Scientist: The surface this binder covers is a largely hydrophobic, helical face of a TIGR02436 family protein from the Parcubacteria group.

The target sequence is: MSNIKLQISNQVQMSNDTKKQYNLGERTAKFGEEIIKFCRVFVKDVINVILIEQLVRSGTSIGANYMEADAAESKRDFIHKIGICKKEAKETTYWLRNEENNWTFWL

The starting minibinder, 73 residues long, is: MPNKSTFKYLLIFAKAMVLFFSNDGSDPSVDILKFLENLFSGDDGEIDEEELEEFEEALEELKEEEKKKKKKK

Modelled complex:
Amino acid sequence: MSNIKLQISNQVQMSNDTKKQYNLGERTAKFGEEIIKFCRVFVKDVINVILIEQLVRSGTSIGANYMEADAAESKRDFIHKIGICKKEAKETTYWLRNEENNWTFWL
Amino acid sequence: MPNKSTFKYLLIFAKAMVLFFSNDGSDPSVDILKFLENLFSGDDGEIDEEELEEFEEALEELKEEEKKKKKKK
Repeated sequence: MSNIKLQISNQVQMSNDTKKQYNLGERTAKFGEEIIKFCRVFVKDVINVILIEQLVRSGTSIGANYMEADAAESKRDFIHKIGICKKEAKETTYWLRNEENNWTFWL
Repeated sequence: MPNKSTFKYLLIFAKAMVLFFSNDGSDPSVDILKFLENLFSGDDGEIDEEELEEFEEALEELKEEEKKKKKKK
């Protein structure tokens, strides 16, 4: 894990340098990573496993679809992919709210 | 102890992304993401609860303004 993780980080950083400044693709990817980290602290019962799956899927899909939009060859295709990003972001807010409501901060 | 600040940040960031992706990035939602960017670059730093509250208020104001713009346009 440690050596492989370091190699992956180096390659991602090199790719960012060639693409230029910060971009929303990197930020949405980090959001997906933060969603995953957030979900790791939850108790793994039957209900939480289901909600975690939904939250992780929608939260990581935002960046995945934005990367497709960034690679779009037409304005119409770009706008379509951005619409999917919006849909996934809305879904993520829904699952986050459900996580809060289902276990009231797990104290 | 669960991290309330992290939960709140994630929710606010997701809400801001909804606004950003609704507008092609050429109106106030860009400023919201830029402000979140500053808070989230505290991913290597800390998140201030007072800043999160101020941001949530600003986000709700932007949501109300976006609703009015869409109805008028």

Colleague: Every structure and binding outcome here comes from a prediction model, and none is measured. Each design is built on and compared with the best so far, the incumbent.

Scientist: Is the binder replacement Met1Tyr enhancing, neutral or detrimental?

Colleague: Neutral, as predicted. Either side chain at the binder's tip rests on target Leu107, so the ring seems to add little. Met1 stays.

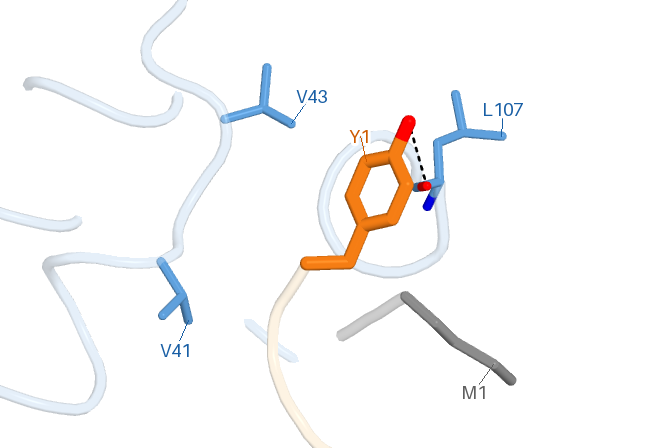
Met1Tyr is shown with the old side chain gray, the new one orange, and target Val41, Val43 and Leu107 blue. These views use one predicted model apiece and draw its polar contacts as dashes; the text goes by what most predictions agree on, which may be fewer bonds.

Scientist: What's the binding outcome of Pro2Thr?

Colleague: No meaningful predicted shift. This loop position loses target Phe105 and Trp106, but the binder moves and makes contacts elsewhere, which may compensate. Pro2 stays.

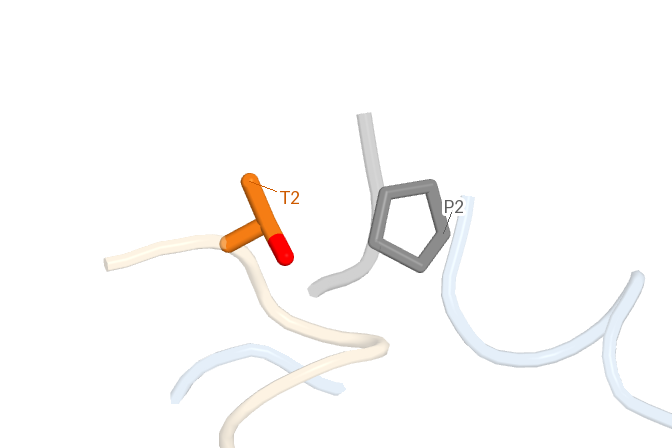
Pro2Thr is shown with no target residue close enough to draw.

Scientist: Imagine the incumbent with only Lys15Arg and Phe40Leu changed. How does it compare?

Colleague: Expected affinity is comparable, and neither is kept. Position 15 stays positive and only grazes target Thr93, while position 40 trades target Lys30 for Arg27 as the binder shifts.

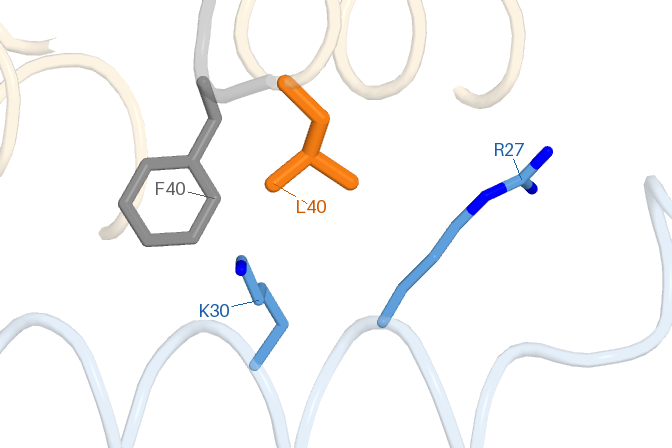
Phe40Leu is shown with target Arg27 and Lys30.

Scientist: Would Gly25Pro bind less well than the incumbent?

Colleague: No, it's predicted to bind better, and becomes the incumbent. Glycine has no lasting contact from this loop, whereas proline lies against target Phe78 and Ile82. Covering that nonpolar patch probably helps. Binder Leu33 also gains target Tyr22.

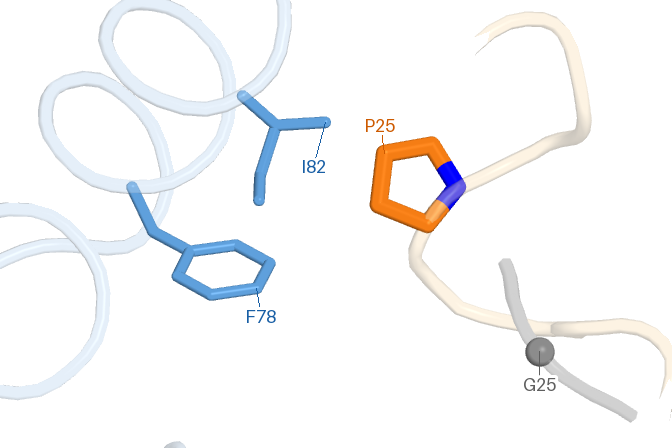
Gly25Pro is shown with target Phe78 and Ile82.

Scientist: Any benefit from Phe20Ile, Lys34Arg and Glu37Tyr?

Colleague: None, the set is a predicted liability. Tyr37 touches target Leu24 and Arg27 but gives up the salt bridge to that arginine. Ile20 only brushes Leu24, where phenylalanine sits snugly, and Arg34 scarcely reaches it. The binder shifts, and its Leu33 and Phe40 lose contacts. Any of these losses could matter.

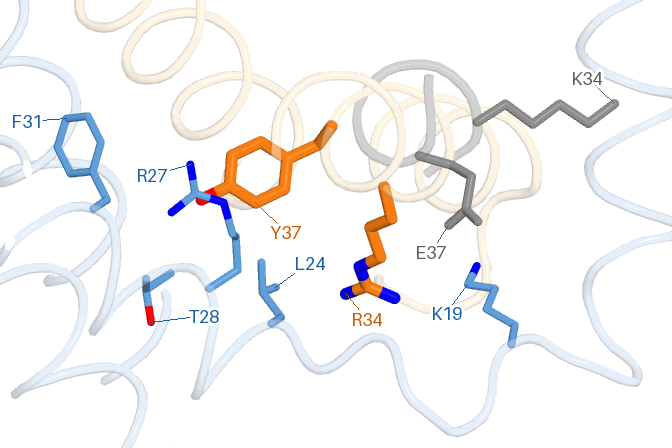
Glu37Tyr and Lys34Arg are shown with target Leu24, Arg27 and Phe31.

Scientist: How would you classify Leu11Thr, Phe13Gln and Lys73Gln together?

Colleague: Enhancing, by prediction, and all three carry forward. In the first helix, Thr11 loses target Thr93 and only skims Leu96, while Gln13 keeps target Phe31 but loses Arg27. Position 73 has no steady contact either way. Binder Lys4 gains target Trp106, but the contacts don't really explain the improvement.

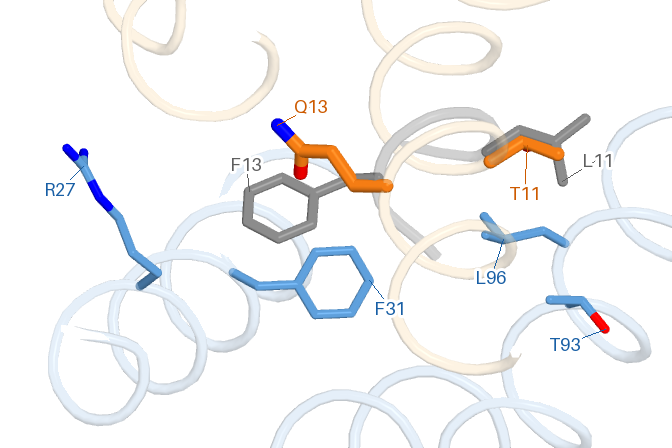
Leu11Thr and Phe13Gln are shown with target Arg27, Phe31, Thr93 and Leu96.

Scientist: What comes of Lys4Arg?

Colleague: No real change in computed binding. Both long, positive side chains lie against target Trp106, so they appear interchangeable. Lys4 stays.

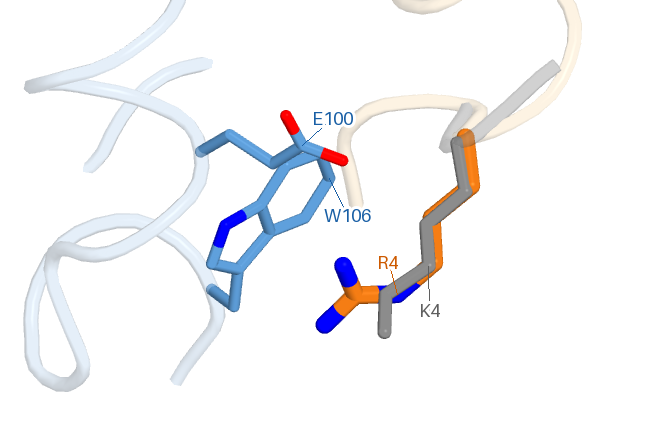
Lys4Arg is shown with target Glu100 and Trp106.

Scientist: Suppose a design differs only by Leu10Gln, Val18Trp and Ser22Trp. How does its affinity compare?

Colleague: It's predicted to be far lower, with no reliable placement on the target. In the incumbent, Leu10 nestles among target Phe31, Ile35 and Phe38, Val18 meets target Ala89 and Lys90, and Ser22 grazes target Lys86. A polar amide may suit that hydrophobic patch poorly, and two tryptophans may crowd the helix face.

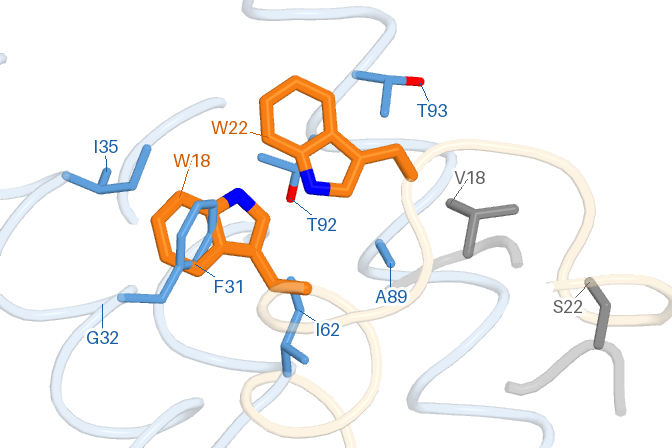
Val18Trp and Ser22Trp are overlaid on the incumbent's pose, with target Phe31, Ile62 and Ala89.

Scientist: Would Leu10Glu, Ser22Glu and Pro25Asn weaken binding?

Colleague: Yes, greatly, in the prediction. No trustworthy complex emerges, so the new contacts are unknown. Burying a charge in place of Leu10 is plausibly costly, but the design also removes the proline covering target Phe78, and the effects can't be separated.

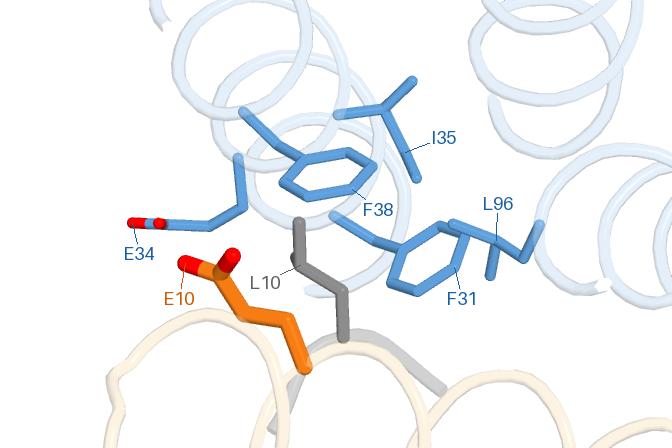
Leu10Glu is shown with target Phe31, Glu34, Ile35 and Phe38.

Scientist: Is anything gained from Pro25Glu, Leu33Phe and Glu37Ser?

Colleague: No, together they're a large predicted liability. In a shifted pose, Glu25 loses target Phe78, Phe33 keeps target Tyr22 and adds Leu24, and Ser37 hardly reaches target Arg27. Losing the loop's nonpolar contact may contribute.

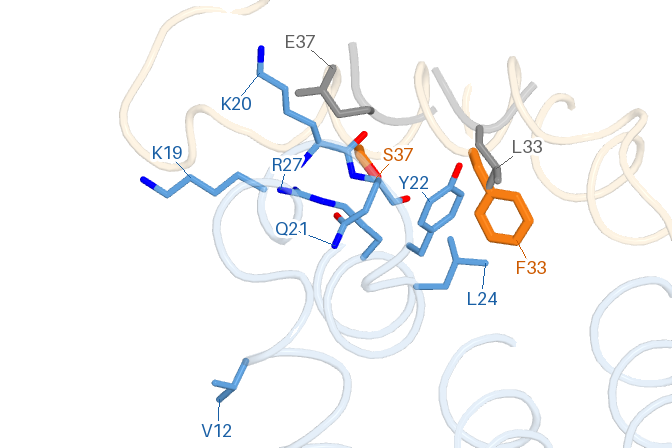
Leu33Phe and Glu37Ser are shown with target Tyr22, Leu24 and Arg27.

Scientist: Are Thr6Lys and Phe21Leu enhancing, neutral or detrimental?

Colleague: Neutral in the model, so neither is kept. The smaller Leu21 loses target Ile62 but retains Tyr66, Ile82, Cys85 and Lys86. Lys6 keeps target Phe38 and adds a salt bridge to target Glu34. The binder moves, and gains may offset losses.

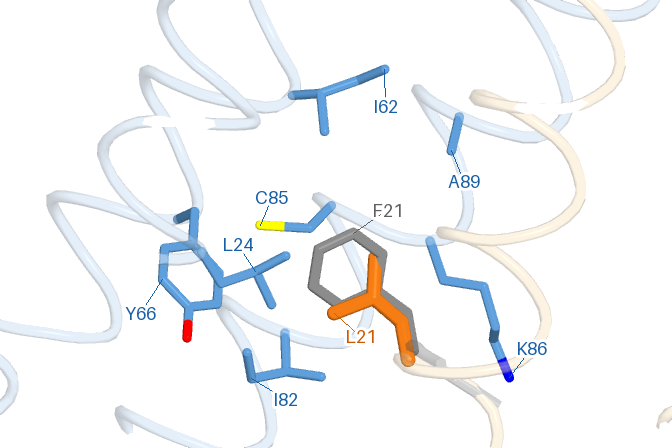
Phe21Leu is shown with target Ile62, Tyr66, Ile82, Cys85 and Lys86.

Scientist: What does Met17Leu do to binding?

Colleague: Nothing appreciable is predicted. Leucine keeps methionine's contacts with target Phe31 and Ile62 and adds Thr28, suggesting either hydrophobic side chain fits. Met17 stays.

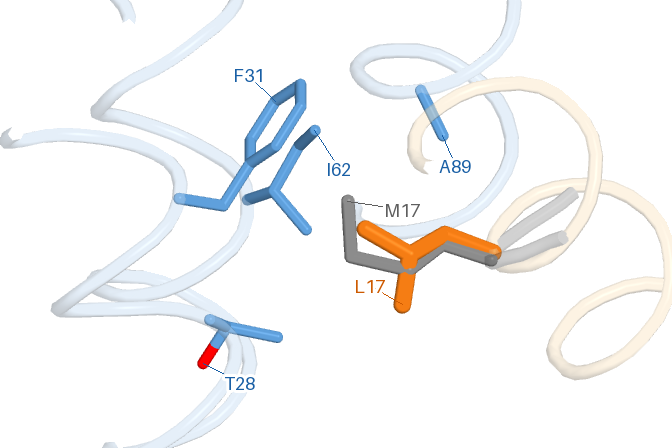
Met17Leu is shown with target Thr28, Phe31 and Ile62.

Scientist: Picture the incumbent with Pro2Tyr, Phe7Ile and Leu10Val. How does that compare?

Colleague: Its modelled affinity is lower. Tyr2 keeps target Val41 and Phe42 but loses Phe38 and Phe105. Ile7 exchanges target Leu96 for Glu99, and Val10 exchanges target Phe38 for Leu96. These two smaller, beta-branched residues may fill the space less well and suit a helix less, though neither is tried alone.

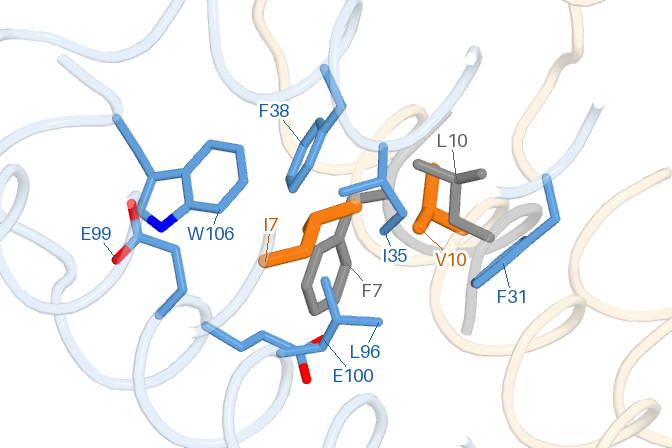
Phe7Ile and Leu10Val are shown with target Phe31, Phe38, Leu96 and Glu99.

Scientist: Would a design with Lys4Asn, Pro25Met and Asp27Gln bind less well?

Colleague: No, about as well by prediction, so the incumbent stands. As the binder shifts, position 4 moves from target Trp106 to Trp103, and position 27 still lacks a steady partner. Met25 covers target Phe78 and Ile82, suggesting that nonpolar contact matters more there than proline's rigidity.

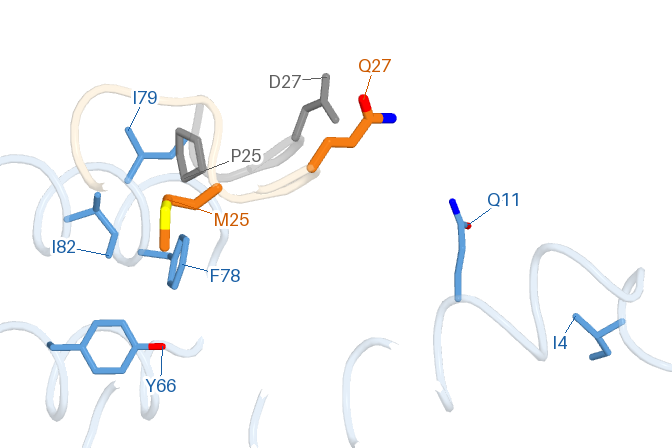
Pro25Met and Asp27Gln are shown with target Tyr66, Phe78 and Ile82.

Scientist: Any binding benefit from Phe20Gln, Phe21Gln and Asp43Glu?

Colleague: None. Predicted binding is far worse, without a dependable pose. The design removes one ring from target Leu24 and another from the pocket around target Ile62, Tyr66 and Ile82. Since Asp43 only brushes target Lys30, lost hydrophobic packing is the likelier cause.

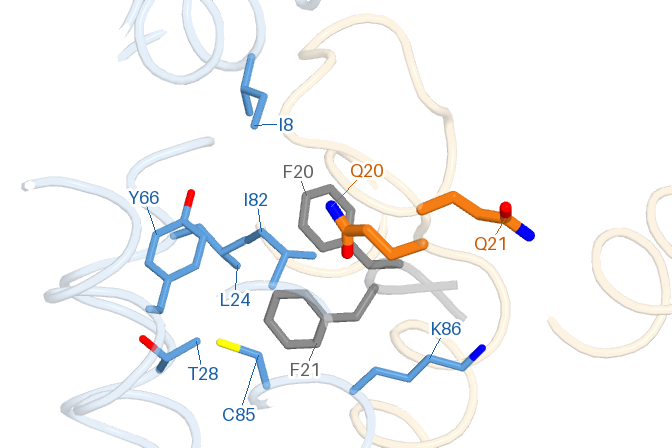
Phe20Gln and Phe21Gln are overlaid on the incumbent's pose, with target Leu24, Tyr66 and Ile82.

Scientist: How do you classify Phe7Leu, Leu10Tyr and Gln13Glu?

Colleague: Strongly detrimental, as computed. Leu7 loses target Trp106, the binder shifts, and its Phe40 leaves target Arg27. Yet Tyr10 adds a hydrogen bond to target Glu34, and Glu13 a salt bridge to Arg27. Perhaps those polar bonds can't repay disturbed packing, but the contacts don't explain so large a drop.

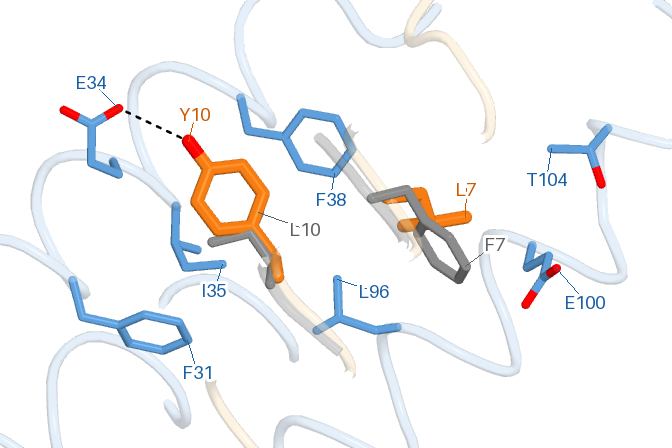
Phe7Leu and Leu10Tyr are shown with target Phe31, Glu34, Phe38 and Leu96.

Scientist: What's the outcome of Asn3Ile with Lys34Asp?

Colleague: A predicted improvement, giving a new incumbent. Where Asn3 only skims target Phe38 and Trp106, Ile3 settles against Phe38 and Trp103. In the second helix, Asp34 hydrogen-bonds to target Tyr22, where lysine has no steady contact. Binder Phe7 also trades target Trp106 for Phe42 and Trp103. The added nonpolar packing, the hydrogen bond or both could be responsible.

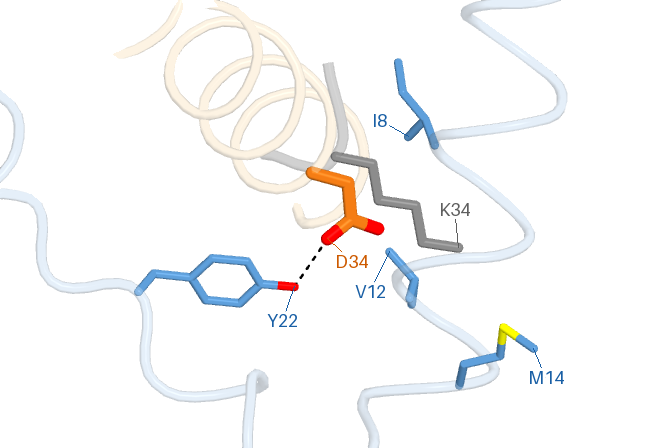
Lys34Asp is shown with target Val12, Met14 and Tyr22.

Scientist: Imagine adding just Met17Leu and Val30Leu. How does affinity compare?

Colleague: It's expected to be roughly unchanged, and neither is kept. Leu17 again preserves contact with target Phe31 and Ile62, while Leu30 gives up only a glancing touch on target Tyr22.

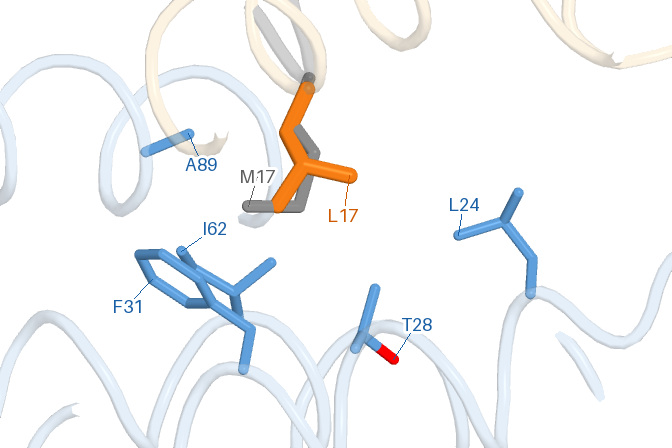
Met17Leu is shown with target Phe31, Ile62 and Ala89.

Scientist: Would Leu10Lys bind less well?

Colleague: Yes, far less well in the prediction, which finds no convincing pose. Leu10 sits against target Phe31, Phe38 and Leu96, where lysine's charge would probably be costly to bury. This replacement stands alone, so it ties the loss to position 10.

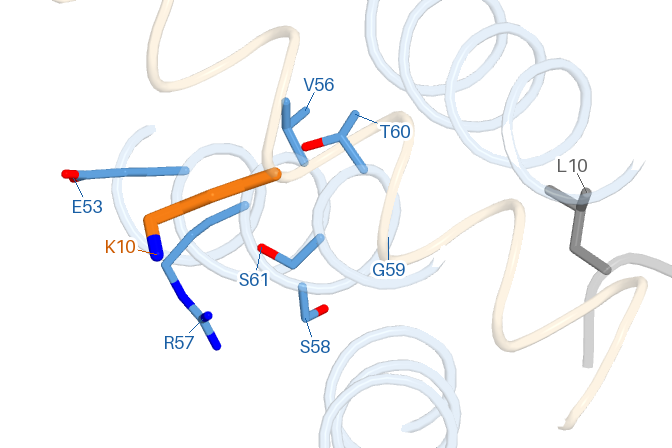
Leu10Lys is overlaid on the incumbent's pose, with target Glu53, Val56 and Arg57.

Scientist: Which design is best overall?

Colleague: The one carrying Asn3Ile, Leu11Thr, Phe13Gln, Gly25Pro, Lys34Asp and Lys73Gln. It's predicted to bind far better than the start, with a confidently modelled interface.

Its sequence is: MPIKSTFKYLTIQAKAMVLFFSNDPSDPSVDILDFLENLFSGDDGEIDEEELEEFEEALEELKEEEKKKKKKQ

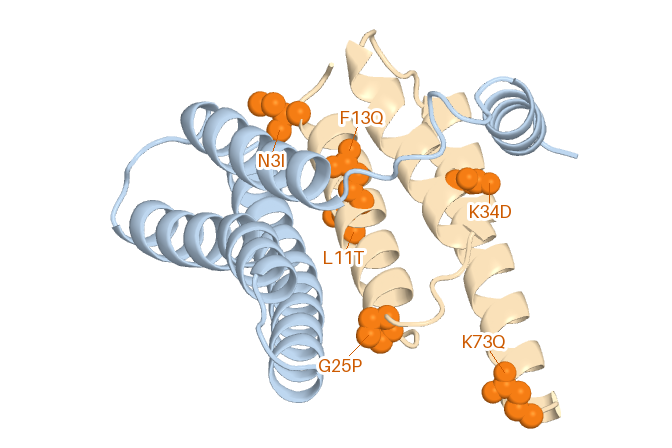
The final complex shows the target pale blue, the binder pale orange and side chains that differ from the start as orange spheres.

Scientist: So what does this target want from a binder?

Colleague: The predictions favor a hydrophobic face along the binder's first helix. Phe7 and Leu10 cover target Phe38 and Leu96, Met17 meets target Phe31 and Ile62, and Phe21 fills the pocket by target Tyr66, flanked by Val18 and Phe20. Leucine is tolerated at 17, and at 21 alongside Thr6Lys. Loop position 25 does best with something nonpolar against target Phe78. Isoleucine at 3 and a hydrogen-bonding aspartate at 34 are favored as a pair, as are Thr11, Gln13 and Gln73 as a group.

Above all, the predictions favor keeping Leu10: every design replacing it fares worse, though only lysine is tried alone. Combined replacements also argue against polar residues at 20, 21 and 25, against shrinking Phe7, and against counting on a new salt bridge to make up for lost packing.